Student: What surface does this nanobody cover on its target, a CHRD domain-containing protein from Bacillaceae?

Target: MYNDYFYIAELTGSQESPPVRTYADGTTLFHVSRKGNEIRYRLAANNIKNMTQAHIQVGRRNINGPVVAFLSSEGASLGEQETILEGFLTSADLTGPLKDKSISDLVDLMNAGKAYVNIHSKTYPNGEIRGKITQH

Starting nanobody: EVQLVESGGGLVQPGGSLRLSCAASDYTSSIEYTGWYRQAPGKGREFVAAITRDGFTNYADSVKGRFTISRDNSKNTVYLQMNSLRAEDTAVYYCAAVILYYSPRMYWGQGTQVTVSS

Modelled complex:
């Protein structure tokens, strides 16, 4: 990679499988570094009660798949009405099927439409809102 | 809520120039990403150019070297300077913004028509 690239996920309950009826929504902005070895993320969610985890997972539409990166650690939720999380991912942060792989392997999944952001809550431990990661 | 208003579209001959503006009504310090997108009749919406709050930019390959995105924070406005316009640039141009506070979503303008024709 020789350019900075941006990826966005817009998260809704209707994108969960099975769909979740919720007023929660969210957005994640990803900035893949020019060298393709680091991703900065900023994730925001609204109306999530008792958020537990935020992940990047593998799956196309209607497919639930394994976690490949954590966007939050346990206890990172900052409030009931609004949550903003930010951080960086490098190859060391990859897990599951991408353990010991590179950021470029994750970007390949994102470019193939096989990666999504999923936000979990106590009420919805398998996910409350979800969104496909798309290049912009 | 953020409101985005595009302007600057119009009819121009091939090789000409236009400058599009995307004015945001509020929350400029909270806008993390502003992008320009375009949609020709019968086609899907496609990415054109983007600028982040930190000043990083990216461009679609089809517009590199011809289009320049910039931001004037004092006017809450992002610009798309379009030079060397071609017929295939004809489309409705939309600006969009990612906001991460209070109502985290991607917000879209109503669009402005750009027509490149002899």
């Amino acid at each position: 990679m020789y350019n900075d690239y941006f990826y966005i996920a817009e998260l809704t309950g209707s994108q969960e499988s099975p769909p979740v009826r919720t007023y929660a929504d969210g957005t994640t902005l990803f900035h893949v570094s020019r060298k393709g070895n680091e991703i900065r993320y900023r994730l925001a969610a609204n109306n999530i009660k008792n958020m537990t985890q935020a992940h990047i997972q593998v799956g196309r539409r209607n497919i639930n798949g394994p976690v490949v990166a954590f966007l939050s650690s346990e206890g990172a939720s900052l409030g009931e009405q609004e949550t903003i999380l930010e951080g960086f991912l490098t190859s060391a942060d990859l897990t599951g099927p991408l353990k010991d792989k590179s950021i470029s392997d994750l970007v390949d999944l994102m470019n193939a439409g096989k990666a999504y952001v999923n936000i979990h809550s106590k009420t919805y431990p398998n996910g409350e809102i979800r969104g496909k990661i798309t290049q912009h | 809520e953020v409101q985005l208003v595009e302007s600057g579209g119009g009819l121009v001959q091939p090789g000409g120039s236009l400058r599009l503006s995307c004015a945001a009504s509020d929350y400029t310090s909270s806008i993390e990403y502003t992008g320009w997108y375009r949609q020709a009749p019968g086609k899907g919406r496609e990415f054109v150019a983007a600028i982040t709050r930190d000043g990083f930019t990216n461009y679609a390959d089809s517009v590199k070297g011809r289009f320049t995105i910039s931001r004037d924070n004092s006017k809450n406005t992002v610009y798309l300077q379009m030079n060397s316009l071609r017929a295939e640039d004809t489309a409705v141009y939309y600006c969009a913004a990612v906001i991460l506070y209070y109502s985290p979503r991607m917000y879209w303008g109503q669009g402005t028509q750009v027509t490149v024709s002899s």

Tutor: It covers a face made mostly of strands, where the target's hydrophobic F6, I8 and L29 lie among charged residues such as E10, R40, R42 and E82. Numbering is sequential along each chain, with no antibody scheme. All structures and binding outcomes here are computational predictions, and none has been measured.

Student: The first trial makes binder substitutions R53→K and Y101→R. What happens?

Tutor: In CDR2, R53 sits near the target's like-charged R40 and R42; in CDR3, Y101 rests on target I84. The pair scores above the start and becomes the template for further changes. R101 keeps I84 and adds a salt bridge to target E82, while K53 has no stable contact. Either the new bridge or reduced repulsion could explain the gain.

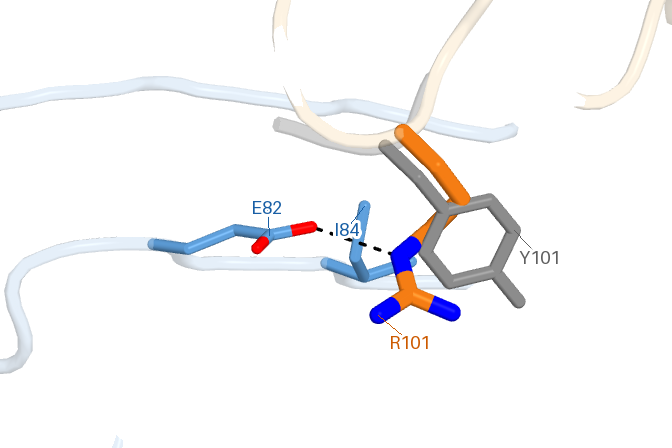
Y101→R beside target E82 and I84, with the old side chain gray, the new one orange and target residues blue. Each close-up shows one of several predicted models, with close polar atoms joined by dashes; the description keeps to bonds found in a majority of the models.

Student: What about F56→E in CDR2?

Tutor: F56 lies against target F6 and H31. The variant scores below the template. Glutamate hydrogen-bonds to H31 and pairs with target R40, but loses F6, suggesting that aromatic packing is worth more here.

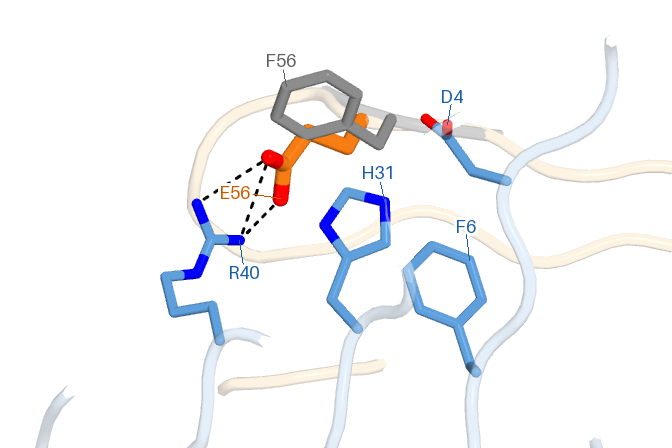
F56→E with target D4, F6, H31 and R40.

Student: And Y33→F with R101→Y?

Tutor: Y33, in CDR1, covers target F6, I8 and L29, while R101 bridges to E82. This combination is predicted to be damaging. F33 retains those hydrophobic partners and adds target H136, but Y101 cannot form the bridge, and binder A50 and N58 each lose a contact. The missing hydroxyl's share of the loss is unclear.

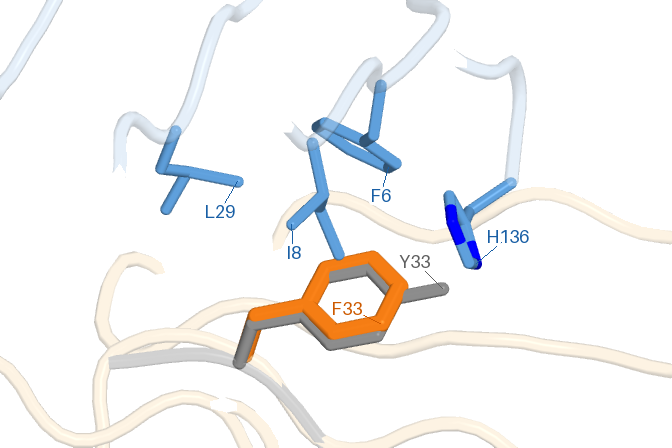
Y33→F with target F6, I8, L29 and H136.

Student: How does Y33→P fare alone?

Tutor: It replaces that same ring over the target's hydrophobic patch, and scores far below the template. No reliable binding arrangement emerges. Proline probably leaves the patch uncovered and may distort the binder's backbone.

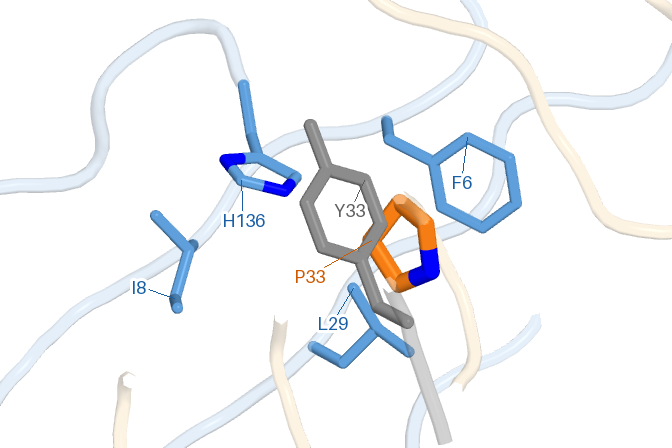
Y33→P with target F6, I8, L29 and H136.

Student: What of V98→Y in CDR3?

Tutor: V98 touches target I8. The substitution is predicted to be severely damaging, and the complex cannot be modelled with confidence. There may be too little room for tyrosine.

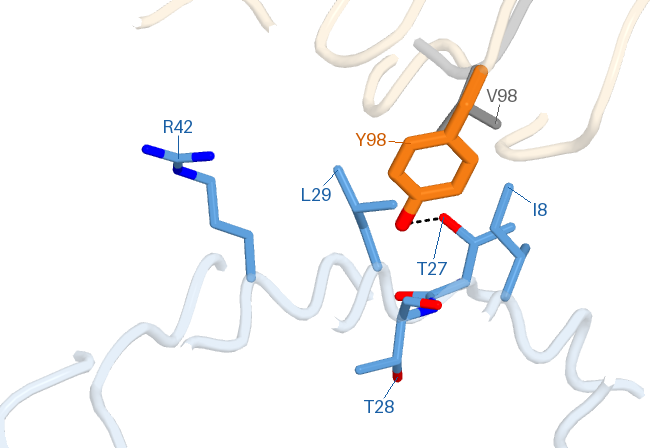
V98→Y with target I8, T27, T28, L29 and R42.

Student: Suppose T57→E accompanies R101→Q?

Tutor: T57, in CDR2, only grazes target D4 and F6; R101 engages E82 and I84. The template scores above this variant. E57 finds no lasting partner, and Q101 merely brushes E82 and I84. Losing the salt bridge is a plausible cause, though a new negative charge near D4 could contribute.

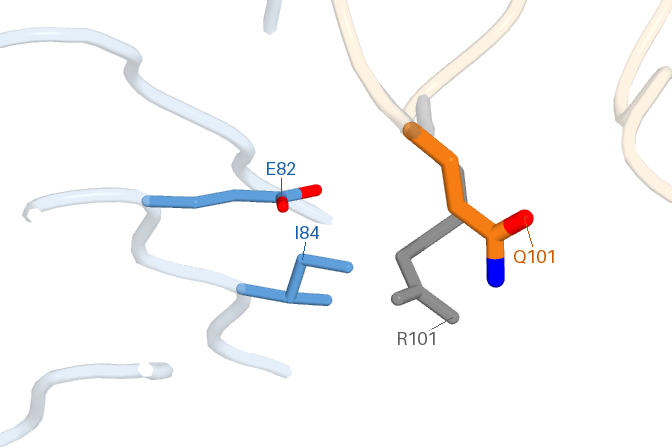
R101→Q with target E82 and I84.

Student: And D54→T with S103→F?

Tutor: D54, in CDR2, forms a salt bridge with target R40, and S103, in CDR3, skims target N46. Together the substitutions score far below the template. T54 loses the bridge, while F103 still hardly reaches N46. The target's basic patch probably favors an acidic partner, but the added ring may also hurt.

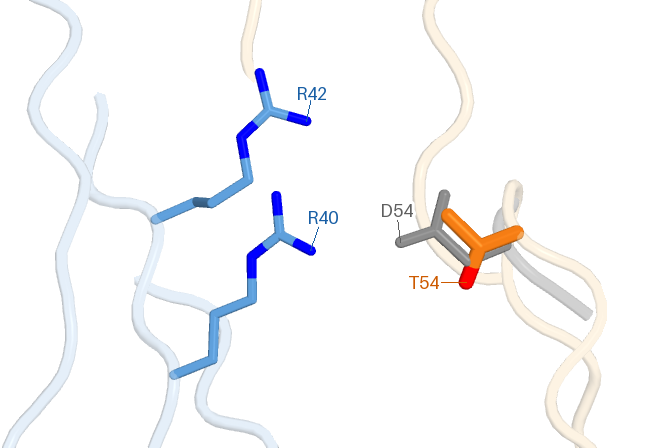
D54→T with target R40 and R42.

Student: What does M106→L do?

Tutor: M106, in CDR3, contacts target I8 and H136, with a backbone hydrogen bond to E10. Leucine is predicted to be advantageous and joins the template. It keeps I8 and the backbone bond, and packs against E10 instead of H136. Its branched, less flexible side chain may fit this spot more snugly.

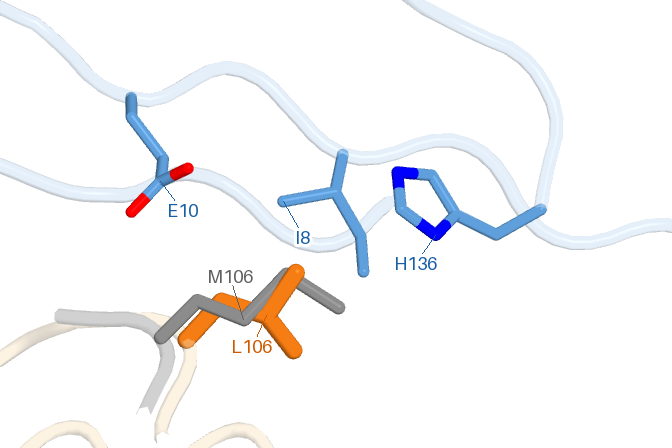
M106→L with target I8, E10 and H136.

Student: How about P104→A and R105→E?

Tutor: Both CDR3 residues make backbone hydrogen bonds to target T27, and P104 also rests on A44 and N46. The prediction is strongly damaging, with no dependable placement of the binder. Alanine may loosen the loop, and glutamate may be repelled by target E10 and D25.

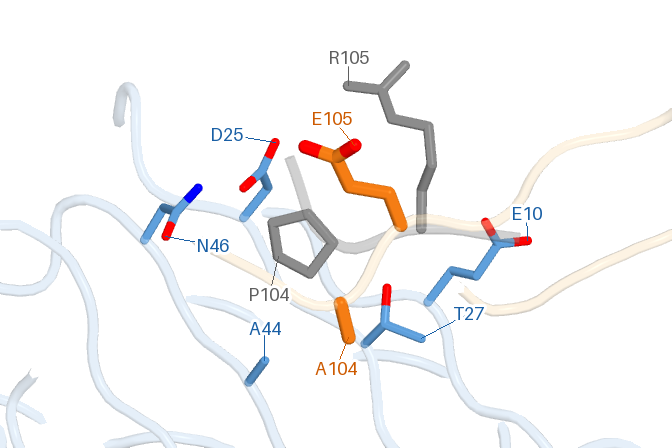
P104→A and R105→E, laid onto the earlier design's pose, with target E10, D25, T27, A44 and N46.

Student: What if N58→V comes with R105→S?

Tutor: N58, in CDR2, hydrogen-bonds to the backbone of target D4 and touches D4 and F6; R105 has its backbone bond to T27. The result scores well below the template, a large drop. V58 contacts target Y5 and F6 but loses the D4 bond, while S105 hydrogen-bonds to E10 and T27. Binder Y33, R101 and Y102 also lose contacts, so the whole interface may have shifted.

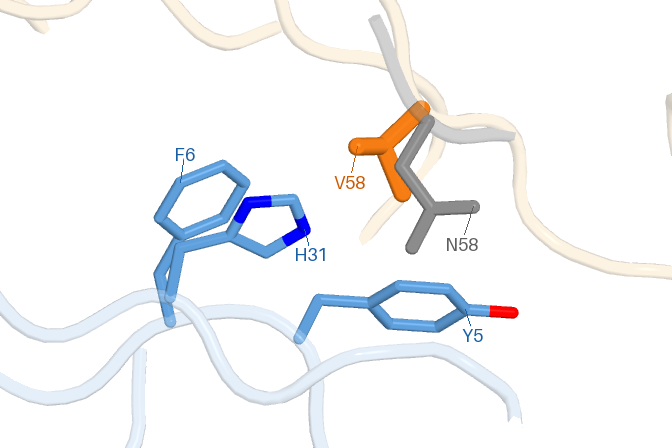
N58→V, with the old binder laid onto the new pose, beside target Y5, F6 and H31.

Student: And T52→L with D54→E, both in CDR2?

Tutor: T52 touches target F6, and D54 now pairs with both R40 and R42. This version scores above the template and replaces it. L52 extends across F6, L29 and H31, and E54 preserves both bridges. Binder framework K64 gains a hydrogen bond to target N3, though binder E32 stops packing against R42. Broader hydrophobic coverage is a likely benefit, but neither substitution is tested alone.

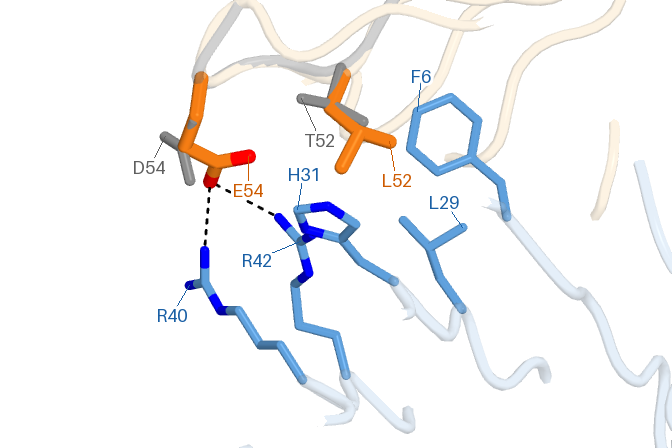
T52→L and D54→E with target F6, L29, H31, R40 and R42.

Student: What follows from L52→F and L106→Y?

Tutor: L52 spans target F6, L29 and H31, while L106 sits on I8 and E10. These substitutions are predicted to be highly damaging. F52 loses H31, Y106 loses the backbone bond to E10, and binder Y33 comes off F6 and L29. The larger rings may push neighboring contacts apart.

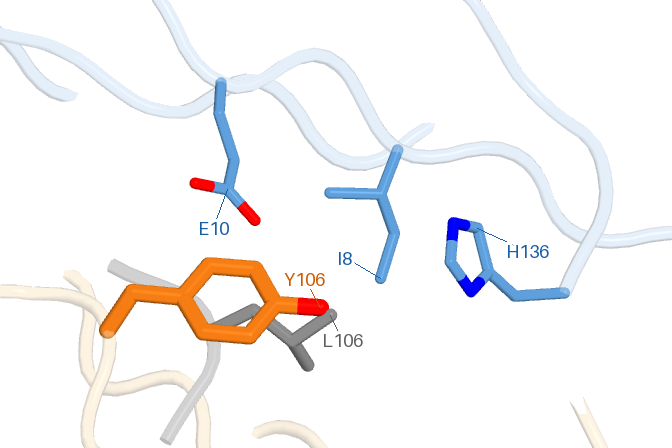
L106→Y with target I8, E10 and H136.

Student: And Y102→F with P104→Q, in CDR3?

Tutor: Y102 makes backbone bonds to target N46 and E82; P104 bonds to T27 and lies on A44 and N46. The pair scores below the template. Q104 keeps its contacts and adds target D25, G26 and A45, but F102 loses the E82 bond and binder R101 leaves I84. Proline's rigidity may matter more than the extra contacts.

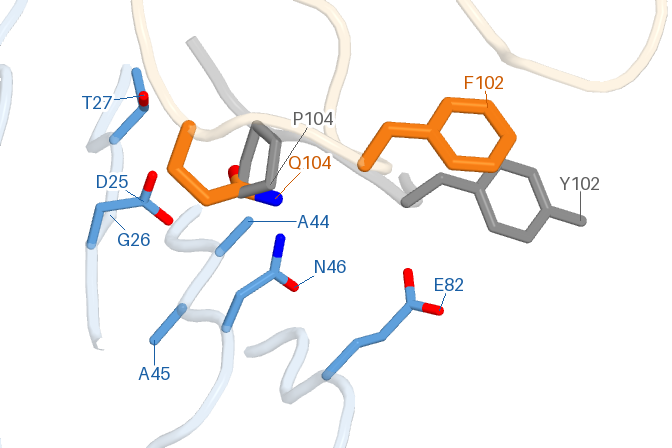
P104→Q and Y102→F with target D25, G26, T27, A44, A45, N46 and E82.

Student: How do R101→F and L106→H compare?

Tutor: R101 now touches target L78, E82 and I84, bridging to E82, and L106 covers I8 and E10. Their replacements score far below the template. F101 retains only I84. H106 still contacts I8 and hydrogen-bonds to E10, but the backbone bond is gone, and binder V98 leaves I8. The lost charge pair and an altered loop fit could both contribute.

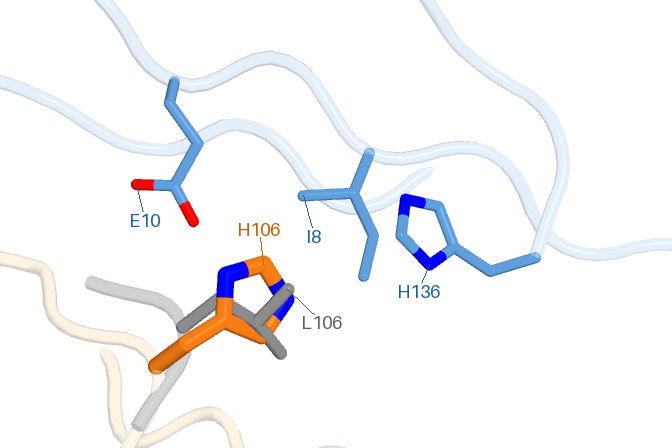
L106→H with target I8, E10 and H136.

Student: What about Y33→Q with S103→E?

Tutor: Y33 contacts target F6, I8, L29 and H136, whereas S103 only brushes N46. The pair is predicted to be very damaging and yields no trustworthy complex. As with proline, removing the ring from the hydrophobic patch is a likely cause, although E103 may share responsibility.

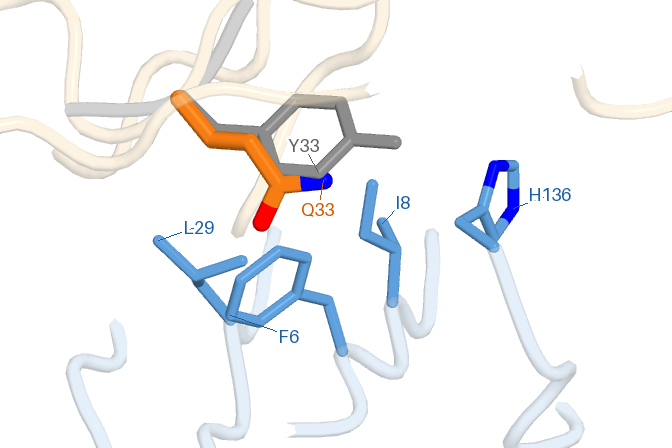
Y33→Q, laid onto the earlier design's pose, with target F6, I8, L29 and H136.

Student: Which design comes out best overall?

Tutor: The template carrying T52→L, R53→K, D54→E, Y101→R and M106→L scores far above the start, with a confidently predicted interface.

Final nanobody: EVQLVESGGGLVQPGGSLRLSCAASDYTSSIEYTGWYRQAPGKGREFVAAILKEGFTNYADSVKGRFTISRDNSKNTVYLQMNSLRAEDTAVYYCAAVILRYSPRLYWGQGTQVTVSS

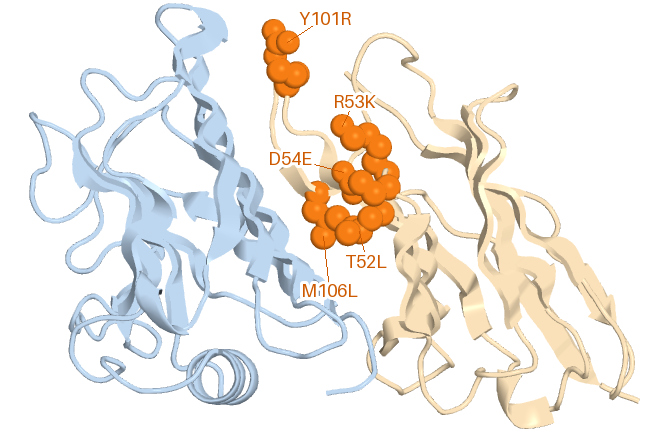
The final complex, with the target pale blue, the binder pale orange and side chains that differ from the start as orange spheres.

Student: So what does this target want from a binder?

Tutor: The predictions favor hydrophobic coverage of target F6, I8 and L29, with aromatic residues at binder positions 33 and 56, a compact valine at 98, and leucines at 52 and 106. They favor complementary charges around that patch: an acid at binder 54 facing target R40 and R42, and arginine at 101 facing target E82. The best design also keeps binder N58 bonded to target D4, and P104 and R105 within a CDR3 whose backbone bonds to target E10, T27, N46 and E82.

They argue against removing the rings at binder 33 or 56, enlarging 98 to tyrosine and, on evidence from paired substitutions, putting rings at 52 or 106 or giving up the salt bridges at 54 and 101.